# Fitting a minibinder to a SnoaL-like polyketide cyclase

We started with a three-helix minibinder of 71 residues, set against a SnoaL-like polyketide cyclase. All the structures and binding effects here came from computation, and none from measurement.

The target: MKTTIKMILSGILALSTTVAFSQGSLNPSKKTNPVVTRLETKNTEFVKKFIDQVINGGKVNLIDKFWNPDMIWRGGSLGEINGIANYKAFAKANIGGAFTDMHLEVKDILAKGDKVMVNFTNSGKNTGEFMGRKATGINAKWNGMGMYRLKDGKITEATFSEDILDLLMQLGIFKL

The starting binder: SKSFDDLSDEEFMKLKYEFYTQKLRDAAKKKGKSEEEFKRYMEEFIQILKDNGVKDEELAAYYEAFEAASS

This is the structural model for those sequences.
């Protein structure tokens, strides 16, 4: 049970790292469909561009160029956002105004079919209310993974797994 | 082990809850906390999420992961 959990999460991180290396040079064995491979490359670059321009660059007005209007953003403990207008408001606010100087560092990125998986580190300064607690002024850095789905050249949904427990501990909101 | 293209969104989220629950359990053990104290920490963490609008499905997933970590 515990070994399986650790192996699967380690496998997700290792899969992201391994597949990135394998796609570059070390994956000789299976014949790939050239149309699928071209789509995967295009989707990877599209998600990278979204992260660069909108998430890190603050160009919220470009969200319409990247997302389907009926999009779903599934943040787990950070909530769920339905529809592009709501997502724009969310993106402007930086987690409800809780953080400033936010930056998403891409550690690994992998496309398979219509999916793009991103292994990342988020960082930001806690300058507003978060999880019912006043700002701490603490610079936090926490790991996460996102799974984007694309159709017809636009992102239709994304699901995120971020280490909220670690974040709460860094901010002193949760203590052992 | 499961490949990336076989992993559903639900499975992806479930593994997250199990991993973070085990991470909390390990941290509590390292600090010399009892099993009963671990249970209280887990309940406190989940209550923080609940008080801040986290959906019942996610809270239930944490409770399920807590039970698995207690075995």
């Amino acid at each position: 049970m515990k070994t399986t959990i650790k192996m699967i999460l380690s496998g997700i991180l290792a899969l992201s790292t391994t597949v990135a290396f394998s796609q570059g040079s070390l994956n000789p064995s299976k014949k790939t469909n050239p149309v699928v491979t071209r789509l995967e490359t295009k989707n990877t670059e599209f998600v990278k561009k979204f992260i660069d321009q909108v998430i890190n660059g603050g160009k919220v007005n470009l969200i319409d160029k990247f997302w389907n209007p009926d999009m779903i953003w599934r943040g787990g403990s950070l909530g769920e956002i339905n529809g592009i207008a709501n997502y724009k408001a969310f993106a402007k606010a930086n987690i409800g105004g809780a953080f400033t100087d936010m930056h998403l560092e891409v550690k690994d990125i992998l496309a398979k079919g219509d999916k793009v998986m991103v292994n990342f580190t988020n960082s930001g300064k806690n300058t507003g209310e978060f999880m019912g607690r006043k700002a701490t002024g603490i610079n936090a850095k926490w790991n996460g993974m996102g799974m984007y789905r694309l159709k017809d050249g636009k992102i239709t949904e994304a699901t995120f797994s971020e280490d909220i427990l670690d974040l709460l501990m860094q901010l002193g909101i949760f203590k052992l | 082990s499961k490949s990336f293209d076989d992993l559903s969104d639900e499975e992806f989220m479930k593994l997250k809850y199990e991993f973070y629950t085990q991470k909390l359990r390990d941290a509590a053990k390292k600090k010399g906390k009892s099993e009963e104290e671990f249970k209280r920490y887990m309940e406190e963490f989940i209550q923080i999420l609940k008080d801040n609008g986290v959906k019942d499905e996610e809270l239930a997933a944490y409770y399920e992961a807590f039970e698995a970590a207690s075995s």

The binder's N-terminal loop and the start of helix 1 lay across the target's strands, near M117, M145 and S161. Further along, helices 1 and 2 met a hydrophobic patch formed by target L165, F174 and L176, while helix 3 reached target S77. Each trial mutated the parent sequence, meaning the best binder up to that point.

## The N-terminal loop and the first two helices

Trial 1 combined F4V, D5G and L7W. F4 had rested against target K112, K115 and M117, D5 touched K112, and L7 only grazed the surface. Predicted binding was essentially unchanged, so the parent stayed. V4 kept only M117, while G5 and W7 made backbone hydrogen bonds to target K115, perhaps offsetting the lost packing.

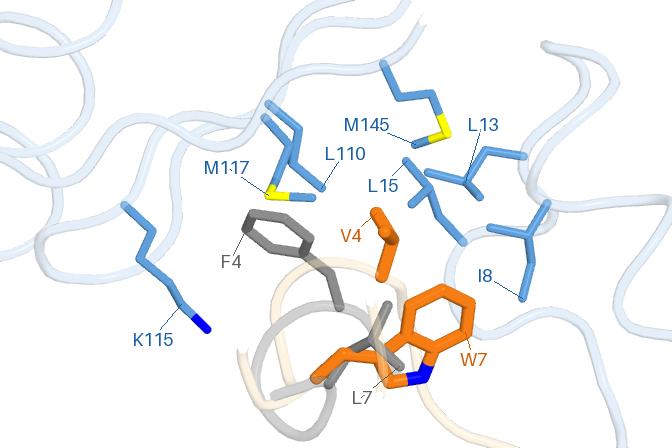
F4V and L7W near target K115 and M117, with old side chains in gray, new ones in orange and target residues in blue. In every panel, a dashed line is a polar contact in that particular model; the discussion ignores those that don't recur across predictions.

Trial 2 reversed a charge in helix 1 with K16E, where the lysine had leaned on target S161. Predicted affinity increased greatly, and this became the parent sequence. E16 touched target M145 as well as S161, and binder M13 gained target F160 and S161. The helix may have seated better on the strands, though these contacts hardly explain so large an effect.

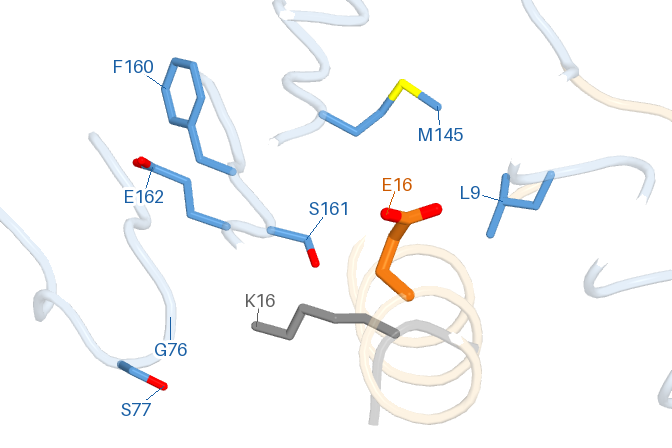
K16E among target S77, M145, S161 and E162.

In trial 3, L49H replaced a helix 2 leucine that lay against target M131. The variant scored far below the parent. Histidine hydrogen-bonded to target S77, but the binder moved, and its M13 left target F160 and S161. The new polar contact apparently could not make up for the disturbed packing.

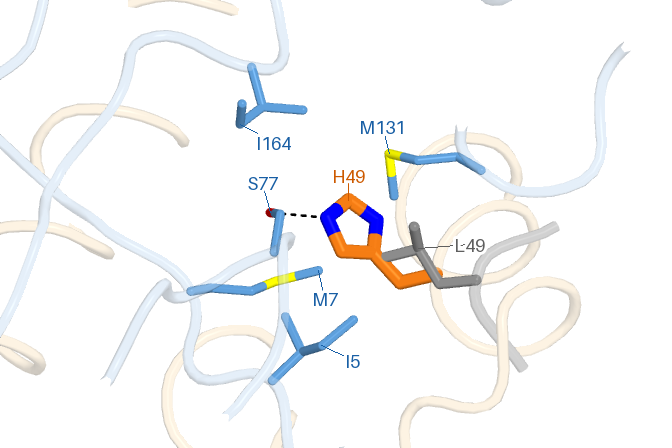
L49H near target S77 and M131.

Trial 4 paired E18D in helix 1 with E44N in helix 2, whose glutamates had touched target K6 and F174, respectively. Predicted binding was much weaker. D18 had no lasting partner, N44 only brushed F174, and the binder again slid, pulling M13 off target F160 and S161. Shorter side chains may have lacked the reach, but we could not separate their effects.

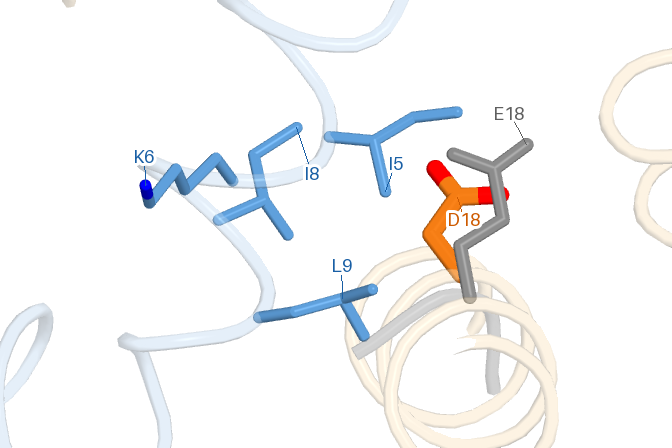
E18D beside target I5, K6 and L9.

Trial 5 brought in D5F, D9P and Y20N. D5 had touched target K112 and K115. D9 formed salt bridges with target R74 and R149 but sat near the acidic E157, and Y20 lay along target S161 to D163. This design outperformed the parent in silico, and all three mutations were carried forward.

With the binder repositioned, F5 spread over target L110, A111, K112, K115, M117 and M147. P9 met target R74 and T159, and N20 met L165. An aromatic ring plausibly suits that largely nonpolar site, and proline is often tolerated at the start of a helix, but no mutation was tested alone.

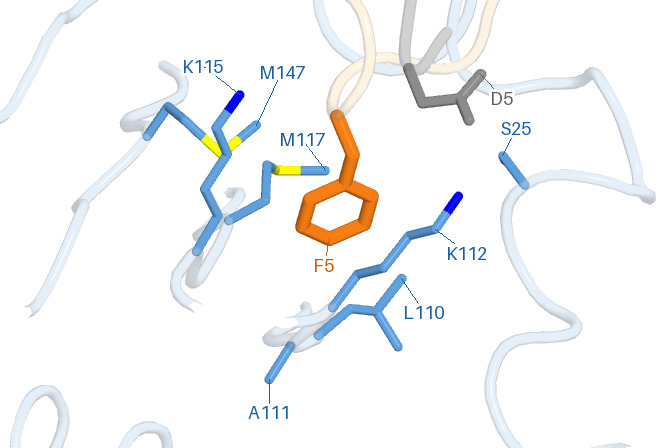
D5F among target L110, K112, K115, M117 and M147.

## The hydrophobic patch and the strand face

Trial 6 tried K2M, A28L and Y41W. K2 in the loop and A28 in helix 1 had scarcely reached target S22 and L176, respectively, while Y41 in helix 2 covered F174 and L176. Predicted affinity decreased. M2 remained peripheral, L28 and W41 both contacted target L176, and binder L24 lost it. The larger side chains may have crowded out an existing contact.

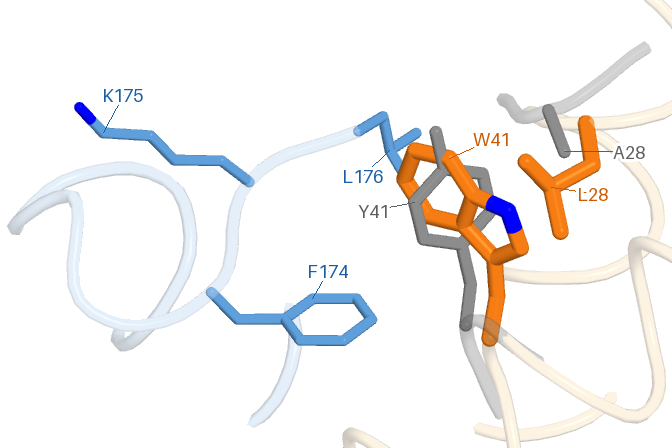
Y41W and A28L around target F174, K175 and L176.

Next, trial 7 introduced L24M, E44L and K55M. L24 in helix 1 had sat against target F174 and L176, E44 skimmed F174 and K175, and K55, in the loop before helix 3, formed a salt bridge with target E80. The result was expected to be a much weaker binder. M24 traded L176 for L165, L44 made little contact, and M55 found no stable partner. Losing the salt bridge and rearranging the patch could both have contributed.

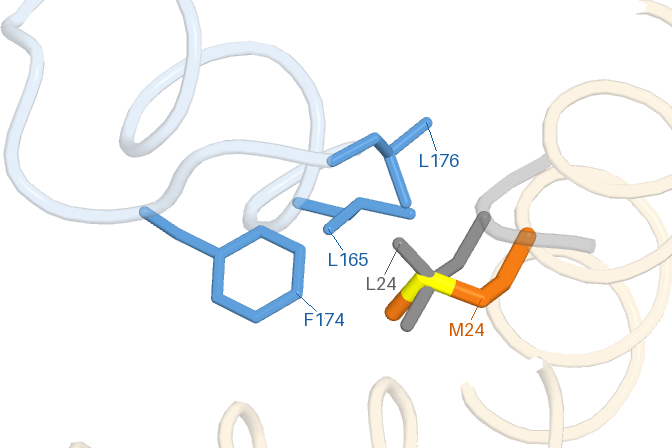
L24M facing target L165, F174 and L176.

Trial 8 combined F4Y, E16F and L24K. F4 had touched target S16, M117 and M145, and L24 touched F174 and L176. E16 by now hydrogen-bonded to target S77, S161 and E162. The variant underperformed in silico. The binder shifted, Y4 reached target F21, and K24 left F174 and paired with target D163. F16 lay against the strands without the glutamate's hydrogen bonds, one plausible cost among several.

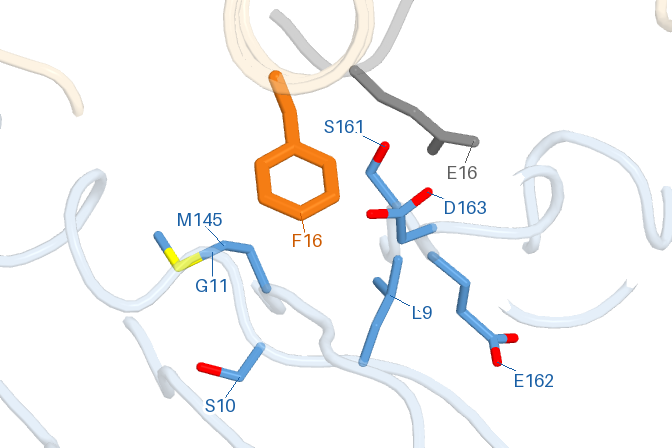
E16F beside target M145, S161 and E162.

In trial 9, F5A, E16K and N20D altered the ring spanning the target's strands, the hydrogen-bonding glutamate, and the asparagine beside target L165. Predicted affinity decreased sharply. A5 kept only target K112, K16 lost the bonds to target S77, and D20 put a negative charge near target D163. Each looked unfavorable, and the earlier single mutation had already favored glutamate over lysine at 16.

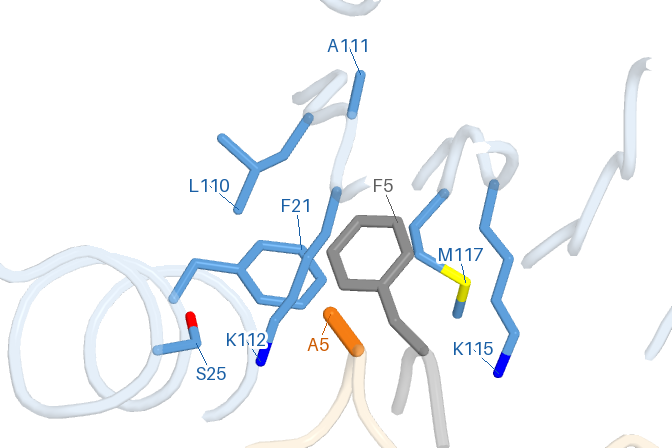
F5A near target L110, K112, K115 and M117.

## Position 41 and the contacts along helix 1

Trial 10 made only Y41K, replacing the tyrosine over target F174 and L176. It scored about level with the parent and was not kept. Lysine retained both contacts and hydrogen-bonded to the backbone of target K175. Its long aliphatic stem could presumably stand in for the ring.

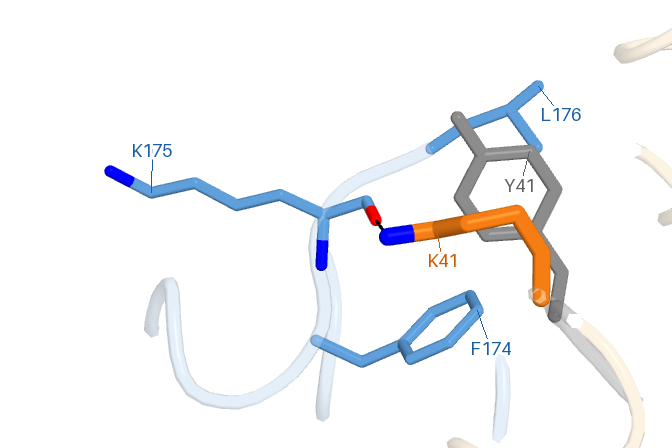
Y41K next to target F174, K175 and L176.

Trial 11 combined F12L, E44N and Y62M. F12 in helix 1 had covered target M145 to M147 and T159 to S161, E44 grazed target F174 and K175, and Y62 in helix 3 hydrogen-bonded to target S77. Predicted affinity hardly moved, and the parent remained. L12 kept M145, T159 and S161, N44 stayed marginal, and M62 rested on S77. New bonds from binder N52 to the backbone of target M131 and G132 may have balanced the losses.

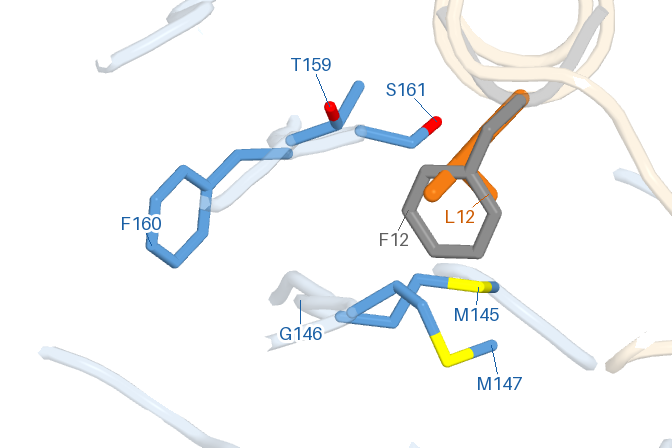
F12L over target M145, M147, T159 and S161.

Trial 12 used P9D and K55F, replacing the proline against target R74 and T159 and the lysine paired with target E80. Predicted binding was weaker. The binder moved, and D9 regained salt bridges to target R74 and R149, along with its unfavorable neighbor E157. F55 merely brushed target S77. Those restored bridges apparently did not cover the costs, which may have included losing E80.

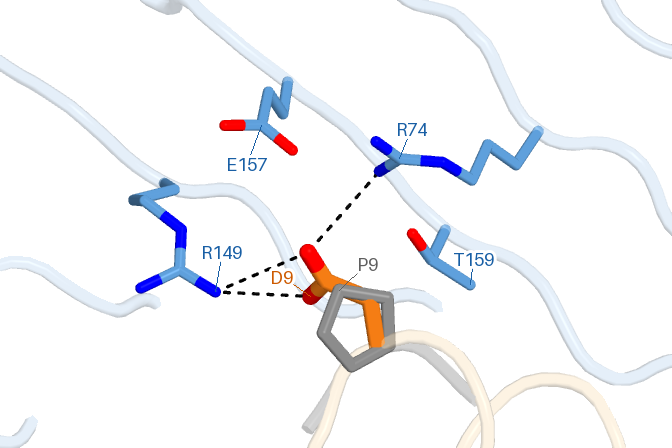
P9D among target R74, R149, E157 and T159.

Trial 13 joined A27L to Y41K. A27 in helix 1 had hardly reached target L176, while Y41 covered F174 and L176. The pair scored above the parent and replaced it. L27 reached target M169, and K41 again bonded to the backbone of target K175. Since Y41K alone had been neutral, the added hydrophobic contact from leucine was the likely source of the gain, possibly in cooperation with the lysine.

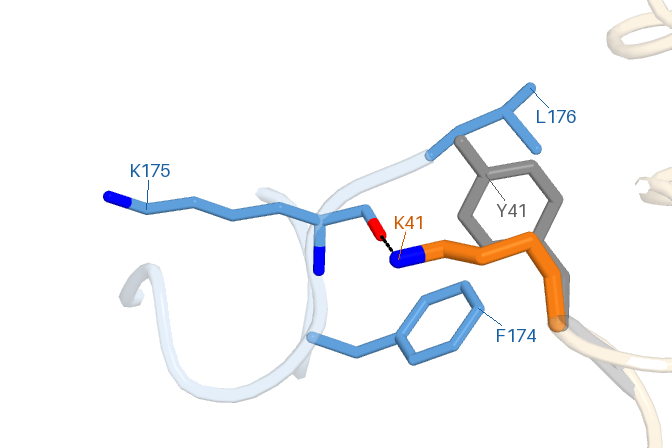
Y41K with target F174, K175 and L176.

## The binder's loops and position 24

Trial 14 made K2N and L24K. K2 had touched target M1, and L24 nestled among target L165, F174 and L176. This variant underperformed by a wide margin in silico. N2 made only a glancing contact, and K24 again exchanged F174 for a salt bridge to target D163. The binder shifted, and its F12 lost target F160 and S161. A charge in this hydrophobic patch may have disturbed the wider fit.

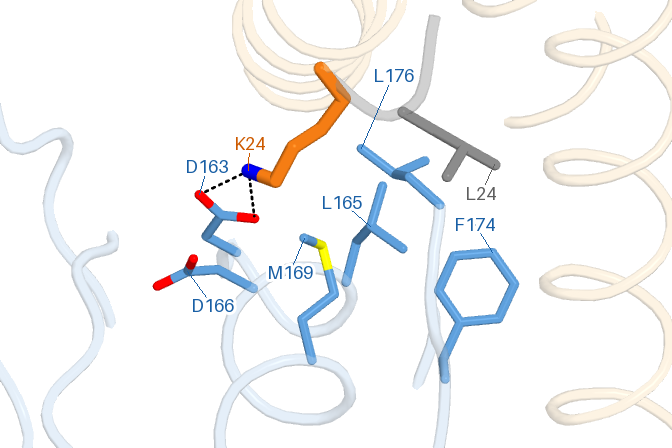
L24K near target D163, L165, F174 and L176.

Trial 15 combined F4L, V54A and E58N. F4 had contacted target I8, S22 and M145, loop residue V54 touched target S77, and E58 in helix 3 had no consistent partner. The design was expected to be a weaker binder. L4 touched only target M117, and A54 drew back from S77. The reduced packing probably outweighed a new hydrogen bond from N58 to the backbone of target G76.

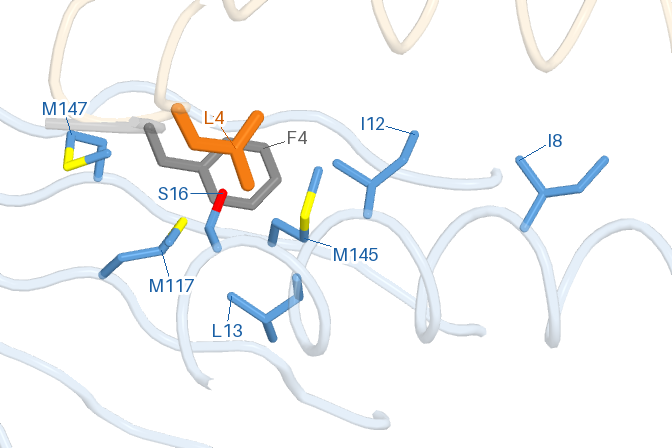
F4L near target I8, M117 and M145.

## What this target wants

The best design came from trial 13 and carried D5F, D9P, K16E, Y20N, A27L and Y41K. It scored far above the start, with a confidently predicted interface.

Its sequence: SKSFFDLSPEEFMKLEYEFNTQKLRDLAKKKGKSEEEFKRKMEEFIQILKDNGVKDEELAAYYEAFEAASS

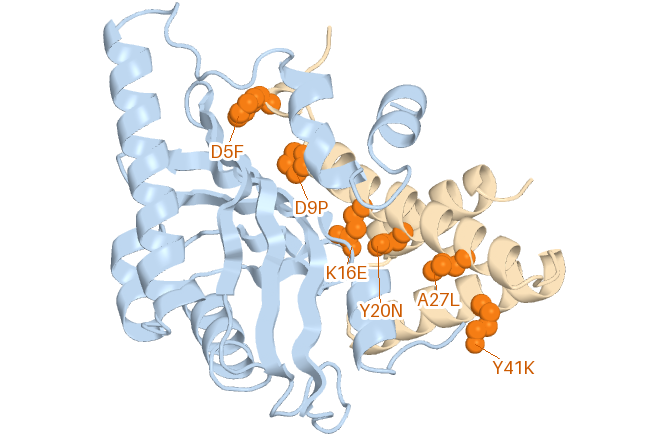
The final complex, with the target in pale blue, the binder in pale orange and side chains that differ from the start as orange spheres.

On the target's strands, the predictions favored a broad hydrophobic contact from binder F5, supported by F4 and F12, although leucine at 12 was tolerated in combination. Glutamate at 16, near target S77 and S161, had the clearest individual support. Proline at 9 and asparagine at 20 were favored as part of a group.

At the target's hydrophobic patch, the predictions favored leucines at binder positions 24 and 27, alongside the untested F45 and I48, with lysine or tyrosine at 41. Around target S77 and E80, they favored keeping binder L49 and K55.

They argued most directly against lysine at 16 and histidine at 49. On evidence from combined mutations, they also discouraged lysine at 24, aspartate at 20, alanine at 5, and extra bulk at 28 and 41 together. A new salt bridge or hydrogen bond often failed to improve predicted binding when existing packing was lost.